Side-chain swaps in a minibinder against a Macrococcus helix-turn-helix protein

The target is a helix-turn-helix domain-containing protein from Macrococcus, possibly a single domain of it.

Target sequence: MVDVEELKRVMVNKGVTNERLSEELNIDPSTLYRRLKNKGSKFNIEEAQKIKEVLNLSDRAAIKIFFKK

Starting minibinder: MSEEEIAEKLYDMSLSSLWNFMPKMKELAKERKLEEVRRQFQNVIRNIVEGFIKLYKKNPELGKEYGEEIGEDILSFKEFAVKYVKEELEKQ

A model of the two together, with the target as the first chain:
């Protein structure tokens, strides 16, 4: 399960908008919006790795966000 | 370095090993090498567990605290891994 609240918090702190993130992921902004609204259950490995890169997340932060207990 | 700092580094290294296993798992799953995915994942887990067993023997309180946390992280990662492999097989 993805920690969408923490992901959104980091996006705000780093000034990364949904529009920019959707461009980096090569998906429509509406698709990104739905994934964030649905607790991020549809992010694949490539997308998780790209989000980690765009947000400059540590390995620890990425695990905690994308593999929430 | 304090024992707590050592435990934190062990924990961070363990999470990095899980994260770094993802691209290996992807590559092996695309090649339908499912037994190799299982074997390599088991190796990653074994190395993590061995580290926390040593921590527990040296400092049971820290070993319990970090061992419980890493155990939950491993389970969450395993759930993702099973789902991902299943989806990759369905694409082929």
């Amino acid at each position: 399960m993805v920690d969408v609240e923490e992901l959104k918090r980091v996006m705000v702190n780093k000034g990364v908008t949904n529009e920019r993130l959707s461009e980096e992921l090569n998906i429509d902004p509406s698709t990104l919006y739905r994934r964030l609204k649905n607790k991020g259950s549809k992010f694949n490995i490539e997308e998780a790795q790209k989000i980690k890169e765009v947000l400059n997340l540590s390995d620890r932060a990425a695990i905690k966000i994308f593999f929430k207990k | 370095m304090s024992e707590e700092e050592i435990a934190e580094k062990l924990y961070d290294m363990s999470l990095s090993s899980l994260w770094n296993f993802m691209p290996k798992m992807k590559e092996l799953a695309k090649e339908r090498k499912l037994e190799e995915v299982r074997r390599q994942f088991q190796n990653v887990i074994r190395n993590i567990v061995e580290g926390f067993i040593k921590l527990y023997k040296k400092n049971p309180e820290l070993g319990k605290e970090y061992g419980e946390e890493i155990g939950e992280d491993i389970l969450s990662f395993k759930e993702f891994a099973v789902k991902y492999v299943k989806e990759e097989l369905e694409k082929q």

All structures and binding outcomes here are computer predictions, not measurements.

In the first round, W19H+E69N was predicted to be detrimental to binding. The binder's W19, on helix 1, had rested against target A48, Q49, K52, A62, I63, F66 and F67, while its E69, on helix 3, had formed salt bridges with target K64 and K69. The variant could not be placed reliably on the target. A smaller ring, a lost charge or both may have been responsible, and the starting design remained the template.

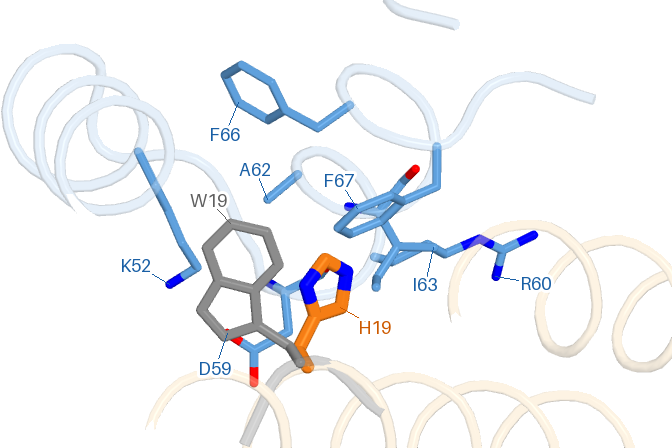
W19H laid onto the earlier design's pose near target K52, I63, F66 and F67, with the old side chain gray, the new one orange and target residues blue. Only one of the repeated predictions is pictured each time, with dashes for its possible hydrogen bonds; the text goes by what most predictions agree on, which may be fewer bonds.

Swapping in M22W+K26H left an about equally good binder in the model. On helix 1, W22 kept the methionine's contacts with target I45 and F67 and added A48, while H26 traded a salt bridge with target E46 for contact with I45. The binder's P23 also reached I45, but its F80 and Y84 lost that residue and its S76 lost F67. Gains and losses seemed to cancel, and the template stayed.

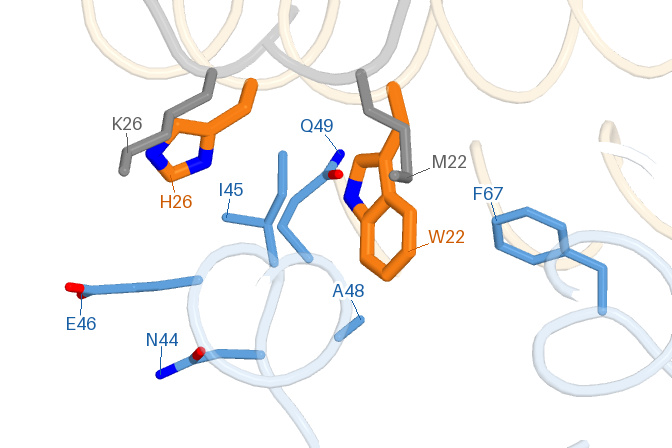
M22W+K26H near target I45, E46, A48 and F67.

Binding-wise, the D12W+Y84I variant was predicted to be impaired. The binder's D12, on helix 1, had paired with target R60, and its Y84, on helix 3, had leaned on target I45. Tryptophan cannot form that salt bridge, and isoleucine has less reach than tyrosine. With no dependable model of the complex, neither swap could be singled out, and both were dropped.

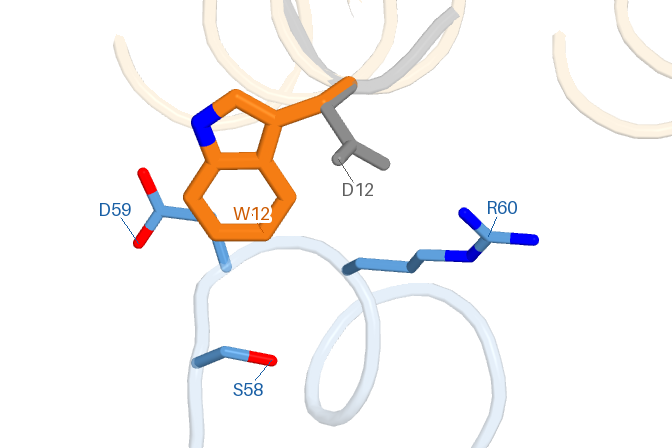
D12W laid onto the earlier design's pose near target S58, D59 and R60.

Applied to the starting binder, K26R+Y84L was predicted to harm binding and was not kept. Arginine preserved the charge that had paired with target E46, and leucine offered a nonpolar partner for target I45, yet the variant's position on the target was uncertain. Chemically reasonable swaps still change shape, which may have mattered here.

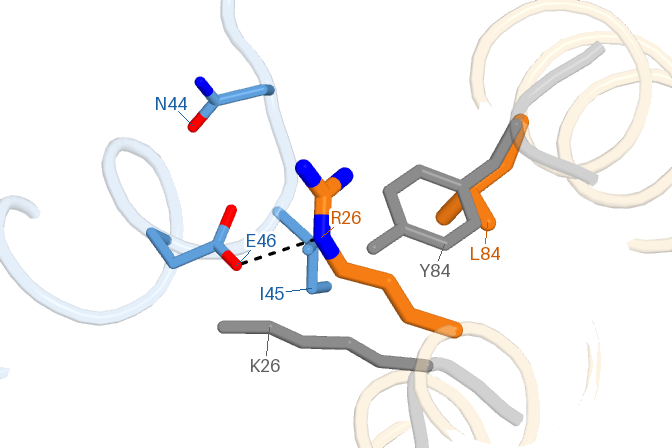
K26R+Y84L near target N44, I45 and E46.

Introducing E69Q+E72F gave a weaker predicted binder, so the template stood. Both glutamates on helix 3 had formed salt bridges with target K69, and E69 had also reached target K64. No trustworthy bound arrangement emerged, plausibly because two negative charges had been removed opposite these lysines.

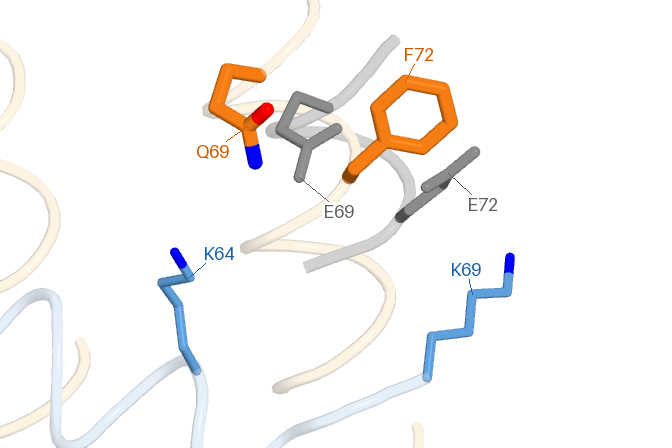
E69Q+E72F near target K64 and K69.

For E69L+Y84K, computed binding was impaired. Leucine could not replace the binder's salt bridges to target K64 and K69, and lysine put a charge where tyrosine had covered the nonpolar target I45. These explanations were tentative, since the binding geometry was again unresolved, and the pair was discarded.

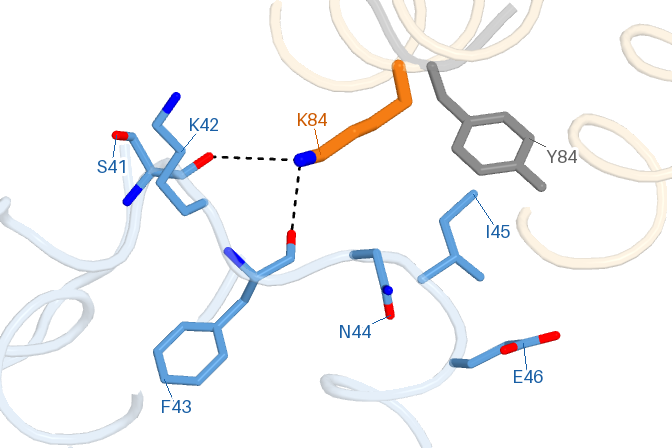
Y84K near target K42, F43, N44 and I45.

The pair K26Q+S76G was predicted to benefit binding. Q26 replaced the salt bridge to target E46 with a hydrogen bond and also lay against I45. On helix 3, serine had contacted target F67, whereas glycine only grazed F67, K68 and K69. Elsewhere, the binder's K30 paired with target E46, its D73 rested against K64, and its L75 met K69. Removing the serine side chain may have let helix 3 settle more snugly, though neither swap was tested alone. This variant became the template.

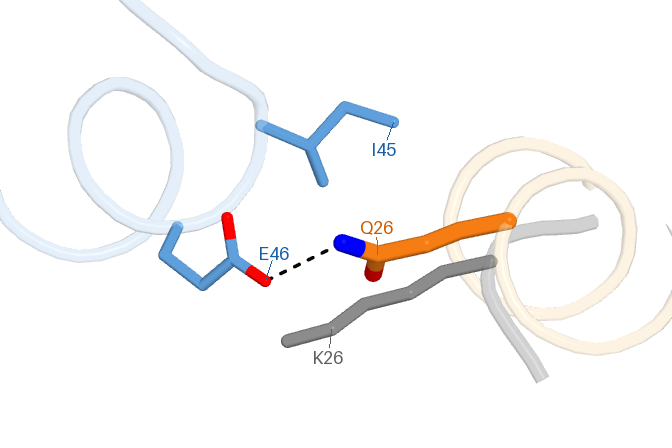
K26Q near target I45 and E46.

Swapping in R38A+E50K made for a stronger binder in the model. Both positions lay on helix 2, with no steady target contact before or after. The binder's Q26 gained a hydrogen bond to target Q49, while W19 lost target A48 and F66, and K30 lost its salt bridge. These contacts did not readily explain the gain, which may have been indirect. Both swaps were carried forward.

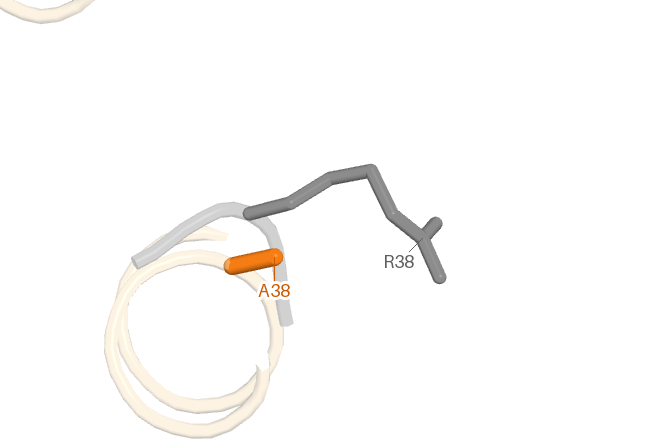
R38A, with no target residue close enough to be drawn.

Predicted binding of the E72W+Y84M variant was severely impaired. W72 lay against target K69, which the glutamate had by now only brushed, and M84 still touched target I45. The binder's W19 regained target A48 and F66, and its E79 met K69, although Q26 lost its bond to Q49. The added contacts evidently did not make up for a lost charge or tyrosine ring, and the template was retained.

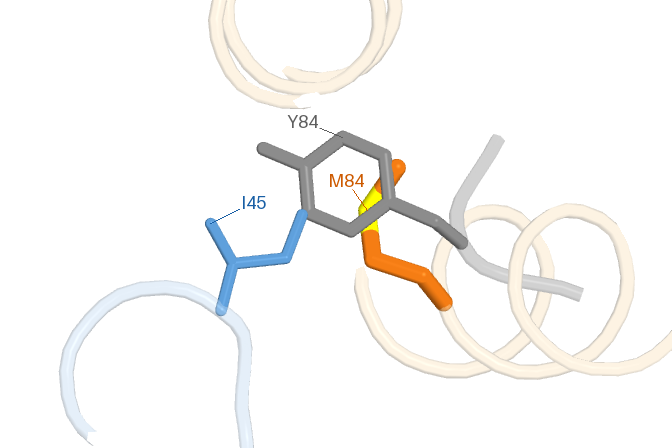
Y84M beside target I45.

Applied to the template, Q26K+K86E was predicted to be highly detrimental and was set aside. Restoring the binder's lysine brought back the salt bridge with target E46 and gave contact with I45, at the cost of glutamine's hydrogen bonds to E46 and Q49. Position 86, on helix 3, had no lasting target contact in either form. Glutamine may suit this polar edge better, but the charge reversal at 86 could also have contributed.

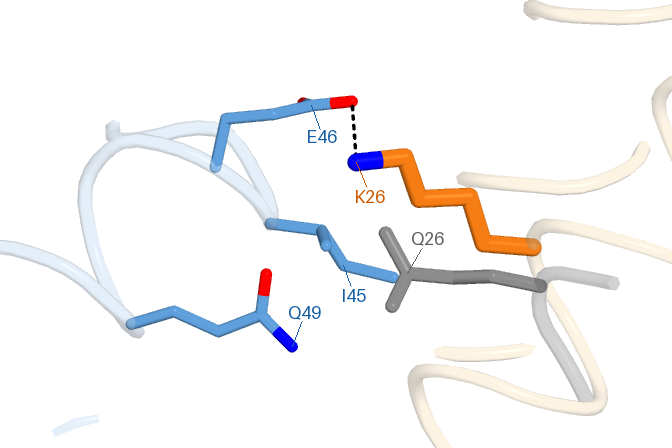
Q26K near target I45, E46 and Q49.

Swapping in W19L alone left a far weaker predicted binder. The tryptophan had spanned target Q49, K52, D59, A62, I63 and F67, and with leucine the model found no convincing way to seat the binder. Together with the earlier histidine variant, this suggested that the site needs a broad ring, and that being nonpolar is not enough. W19 stayed.

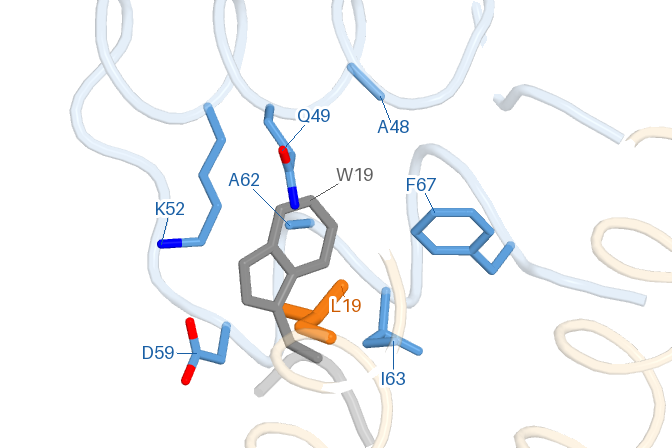
W19L near target A48, Q49, K52, I63 and F67.

Binding-wise, the P23L variant was predicted to be greatly improved. Proline, on helix 1, had hardly reached target Q49, whereas leucine sat against it. The binder's L18 gained target I63 and W19 recovered A48, while M22 and Q26 gave up their contacts with Q49. Leucine probably filled the space better, and it also restored a backbone NH that can help keep a helix regular. This became the new template.

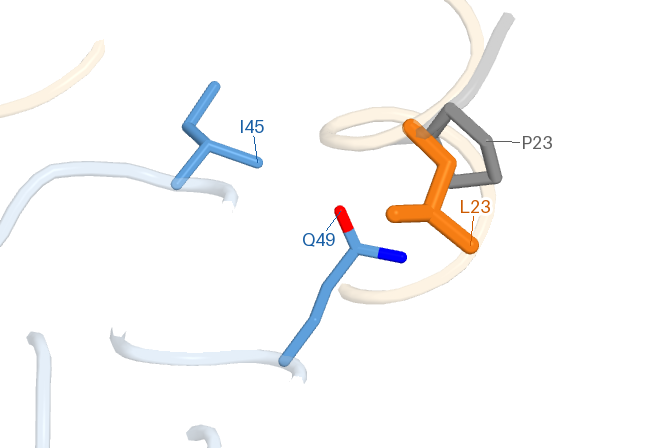
P23L near target I45 and Q49.

The single swap D73N was predicted to be very detrimental to binding. The aspartate on helix 3 had formed a salt bridge with target K64, but asparagine only skimmed I63, K64 and F67. The binder's Y11 also lost its hydrogen bond to K64 and its F77 lost I63, although W19 gained F66. Since the two side chains are nearly the same size, charge was the likely difference. D73 was kept.

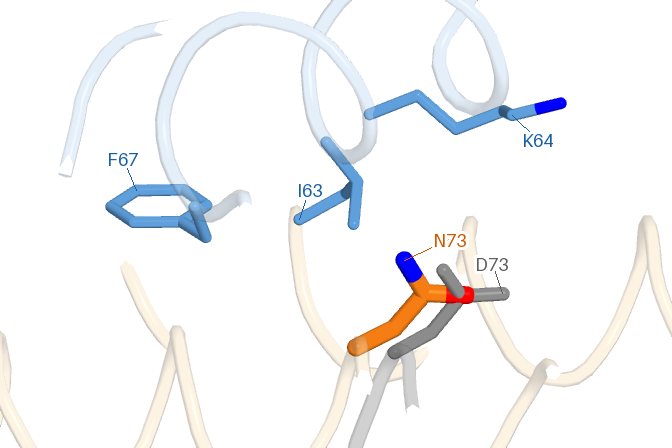
D73N near target I63, K64 and F67.

Introducing L75I left the binder about as good in the prediction. Both side chains lay against target K69, and no other contacts changed. This helix 3 position appeared to accept either branched nonpolar shape, and the template kept leucine.

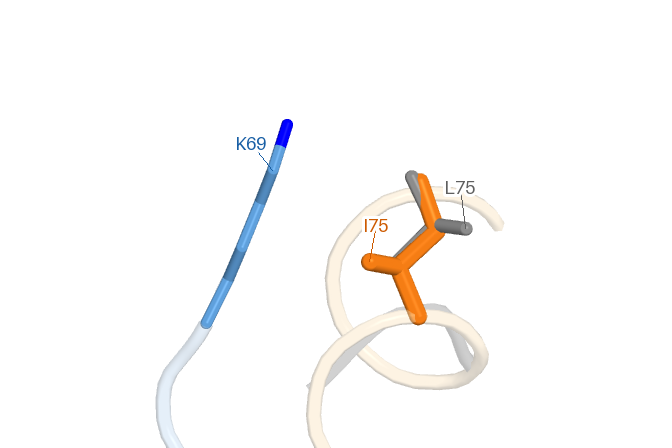
L75I beside target K69.

For F80W+Y84S, modelled binding was sharply impaired. On helix 3, W80 kept the phenylalanine's contacts with target I45 and F67 and added N44, A48 and F66, while S84 still touched I45. Despite further gains by the binder's W19 and K30, its L15 lost target K64, and its L18 and F77 lost I63. The larger ring may have shifted the binder away from I63, or serine may have covered I45 poorly. Neither swap was adopted.

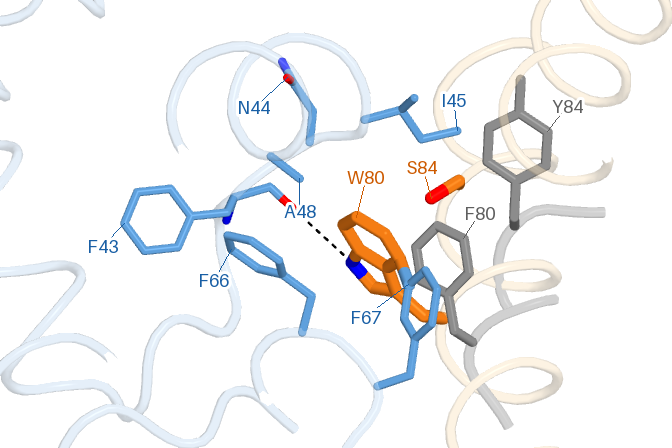
F80W+Y84S near target N44, I45, A48, F66 and F67.

Applied to the template, I70V+K83E was predicted to be beneficial. Both positions lay on helix 3 and had lacked steady target contacts. V70 still had none, while E83 came just within reach of target K42. Replacing a positive charge with a negative one near that lysine may have helped, but the contact was marginal and a subtle effect of valine remained possible. The pair joined the template.

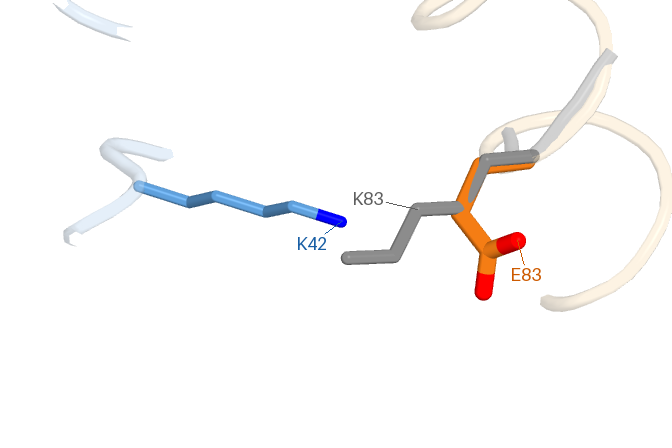
K83E beside target K42.

Swapping in Q26V+F80I produced a weaker predicted binder. V26 could not hydrogen-bond to target E46 and scarcely met I45, while I80 held on to target F67 but lost I45. The binder's W19 also lost target A48. Both shorter side chains seemed to leave the I45 region less well covered, and the template was unchanged.

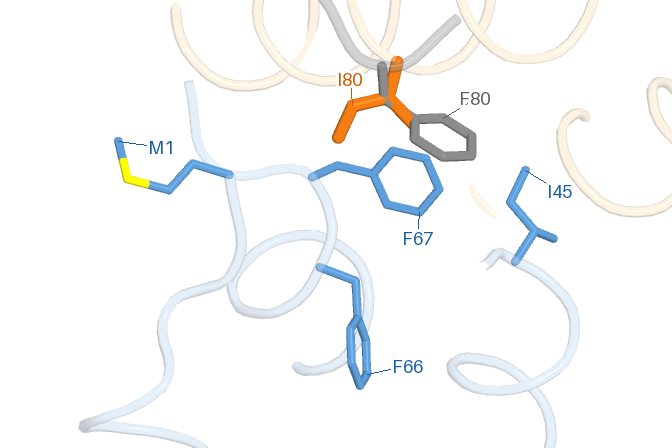
F80I near target I45, F66 and F67.

Computed binding of the L23A+Y84E variant was badly impaired. A23 made only glancing contact with target Q49, and E84 lay against target N44 and I45, putting a charge beside a nonpolar side chain. The binder's M22 picked up target Q49 and W19 gained F66, but L15 lost K64, and L18 and F77 lost I63. Either swap could have loosened the fit, and both were rejected.

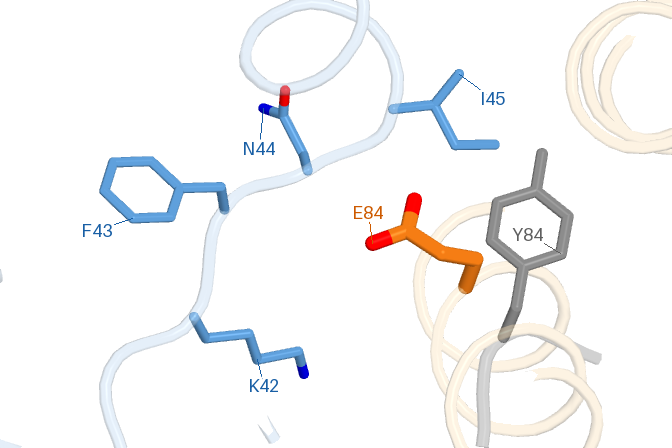
Y84E near target K42, F43, N44 and I45.

The best design carried P23L+K26Q+R38A+E50K+I70V+S76G+K83E. It was predicted to bind far better than the start, with a confidently modelled interface.

Final sequence: MSEEEIAEKLYDMSLSSLWNFMLKMQELAKERKLEEVARQFQNVIRNIVKGFIKLYKKNPELGKEYGEEVGEDILGFKEFAVEYVKEELEKQ

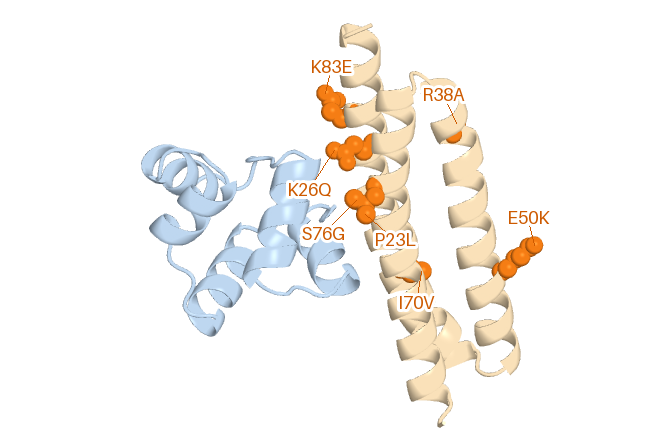
The final complex, with the target pale blue, the binder pale orange and side chains that differ from the start as orange spheres.

For this target, the predictions favored nonpolar coverage of I45, I63 and F67 by the binder's helices 1 and 3. Binder W19 was central, supported by L15, L18, M22, F77, F80 and Y84. Leucine at binder position 23 suited target Q49, and position 75 accepted leucine or isoleucine. Glutamine at 26, hydrogen-bonded to target E46, and glycine at 76 were favored as a pair.

Around that core, the predictions favored acidic side chains opposite the target's basic ones, most clearly binder D73 against K64. Binder E69 also paired with K64, and E8 and D12 with R60, while Y11 and S16 hydrogen-bonded to target K64 and D59, respectively. The swaps most clearly to avoid were shrinking W19 and neutralizing D73. Every variant replacing E69, F80 or Y84 also fared worse, though always alongside a second swap. Extra contacts alone were a poor guide, and the variants that loosened the binder's hold on target I63 were predicted to bind much more weakly.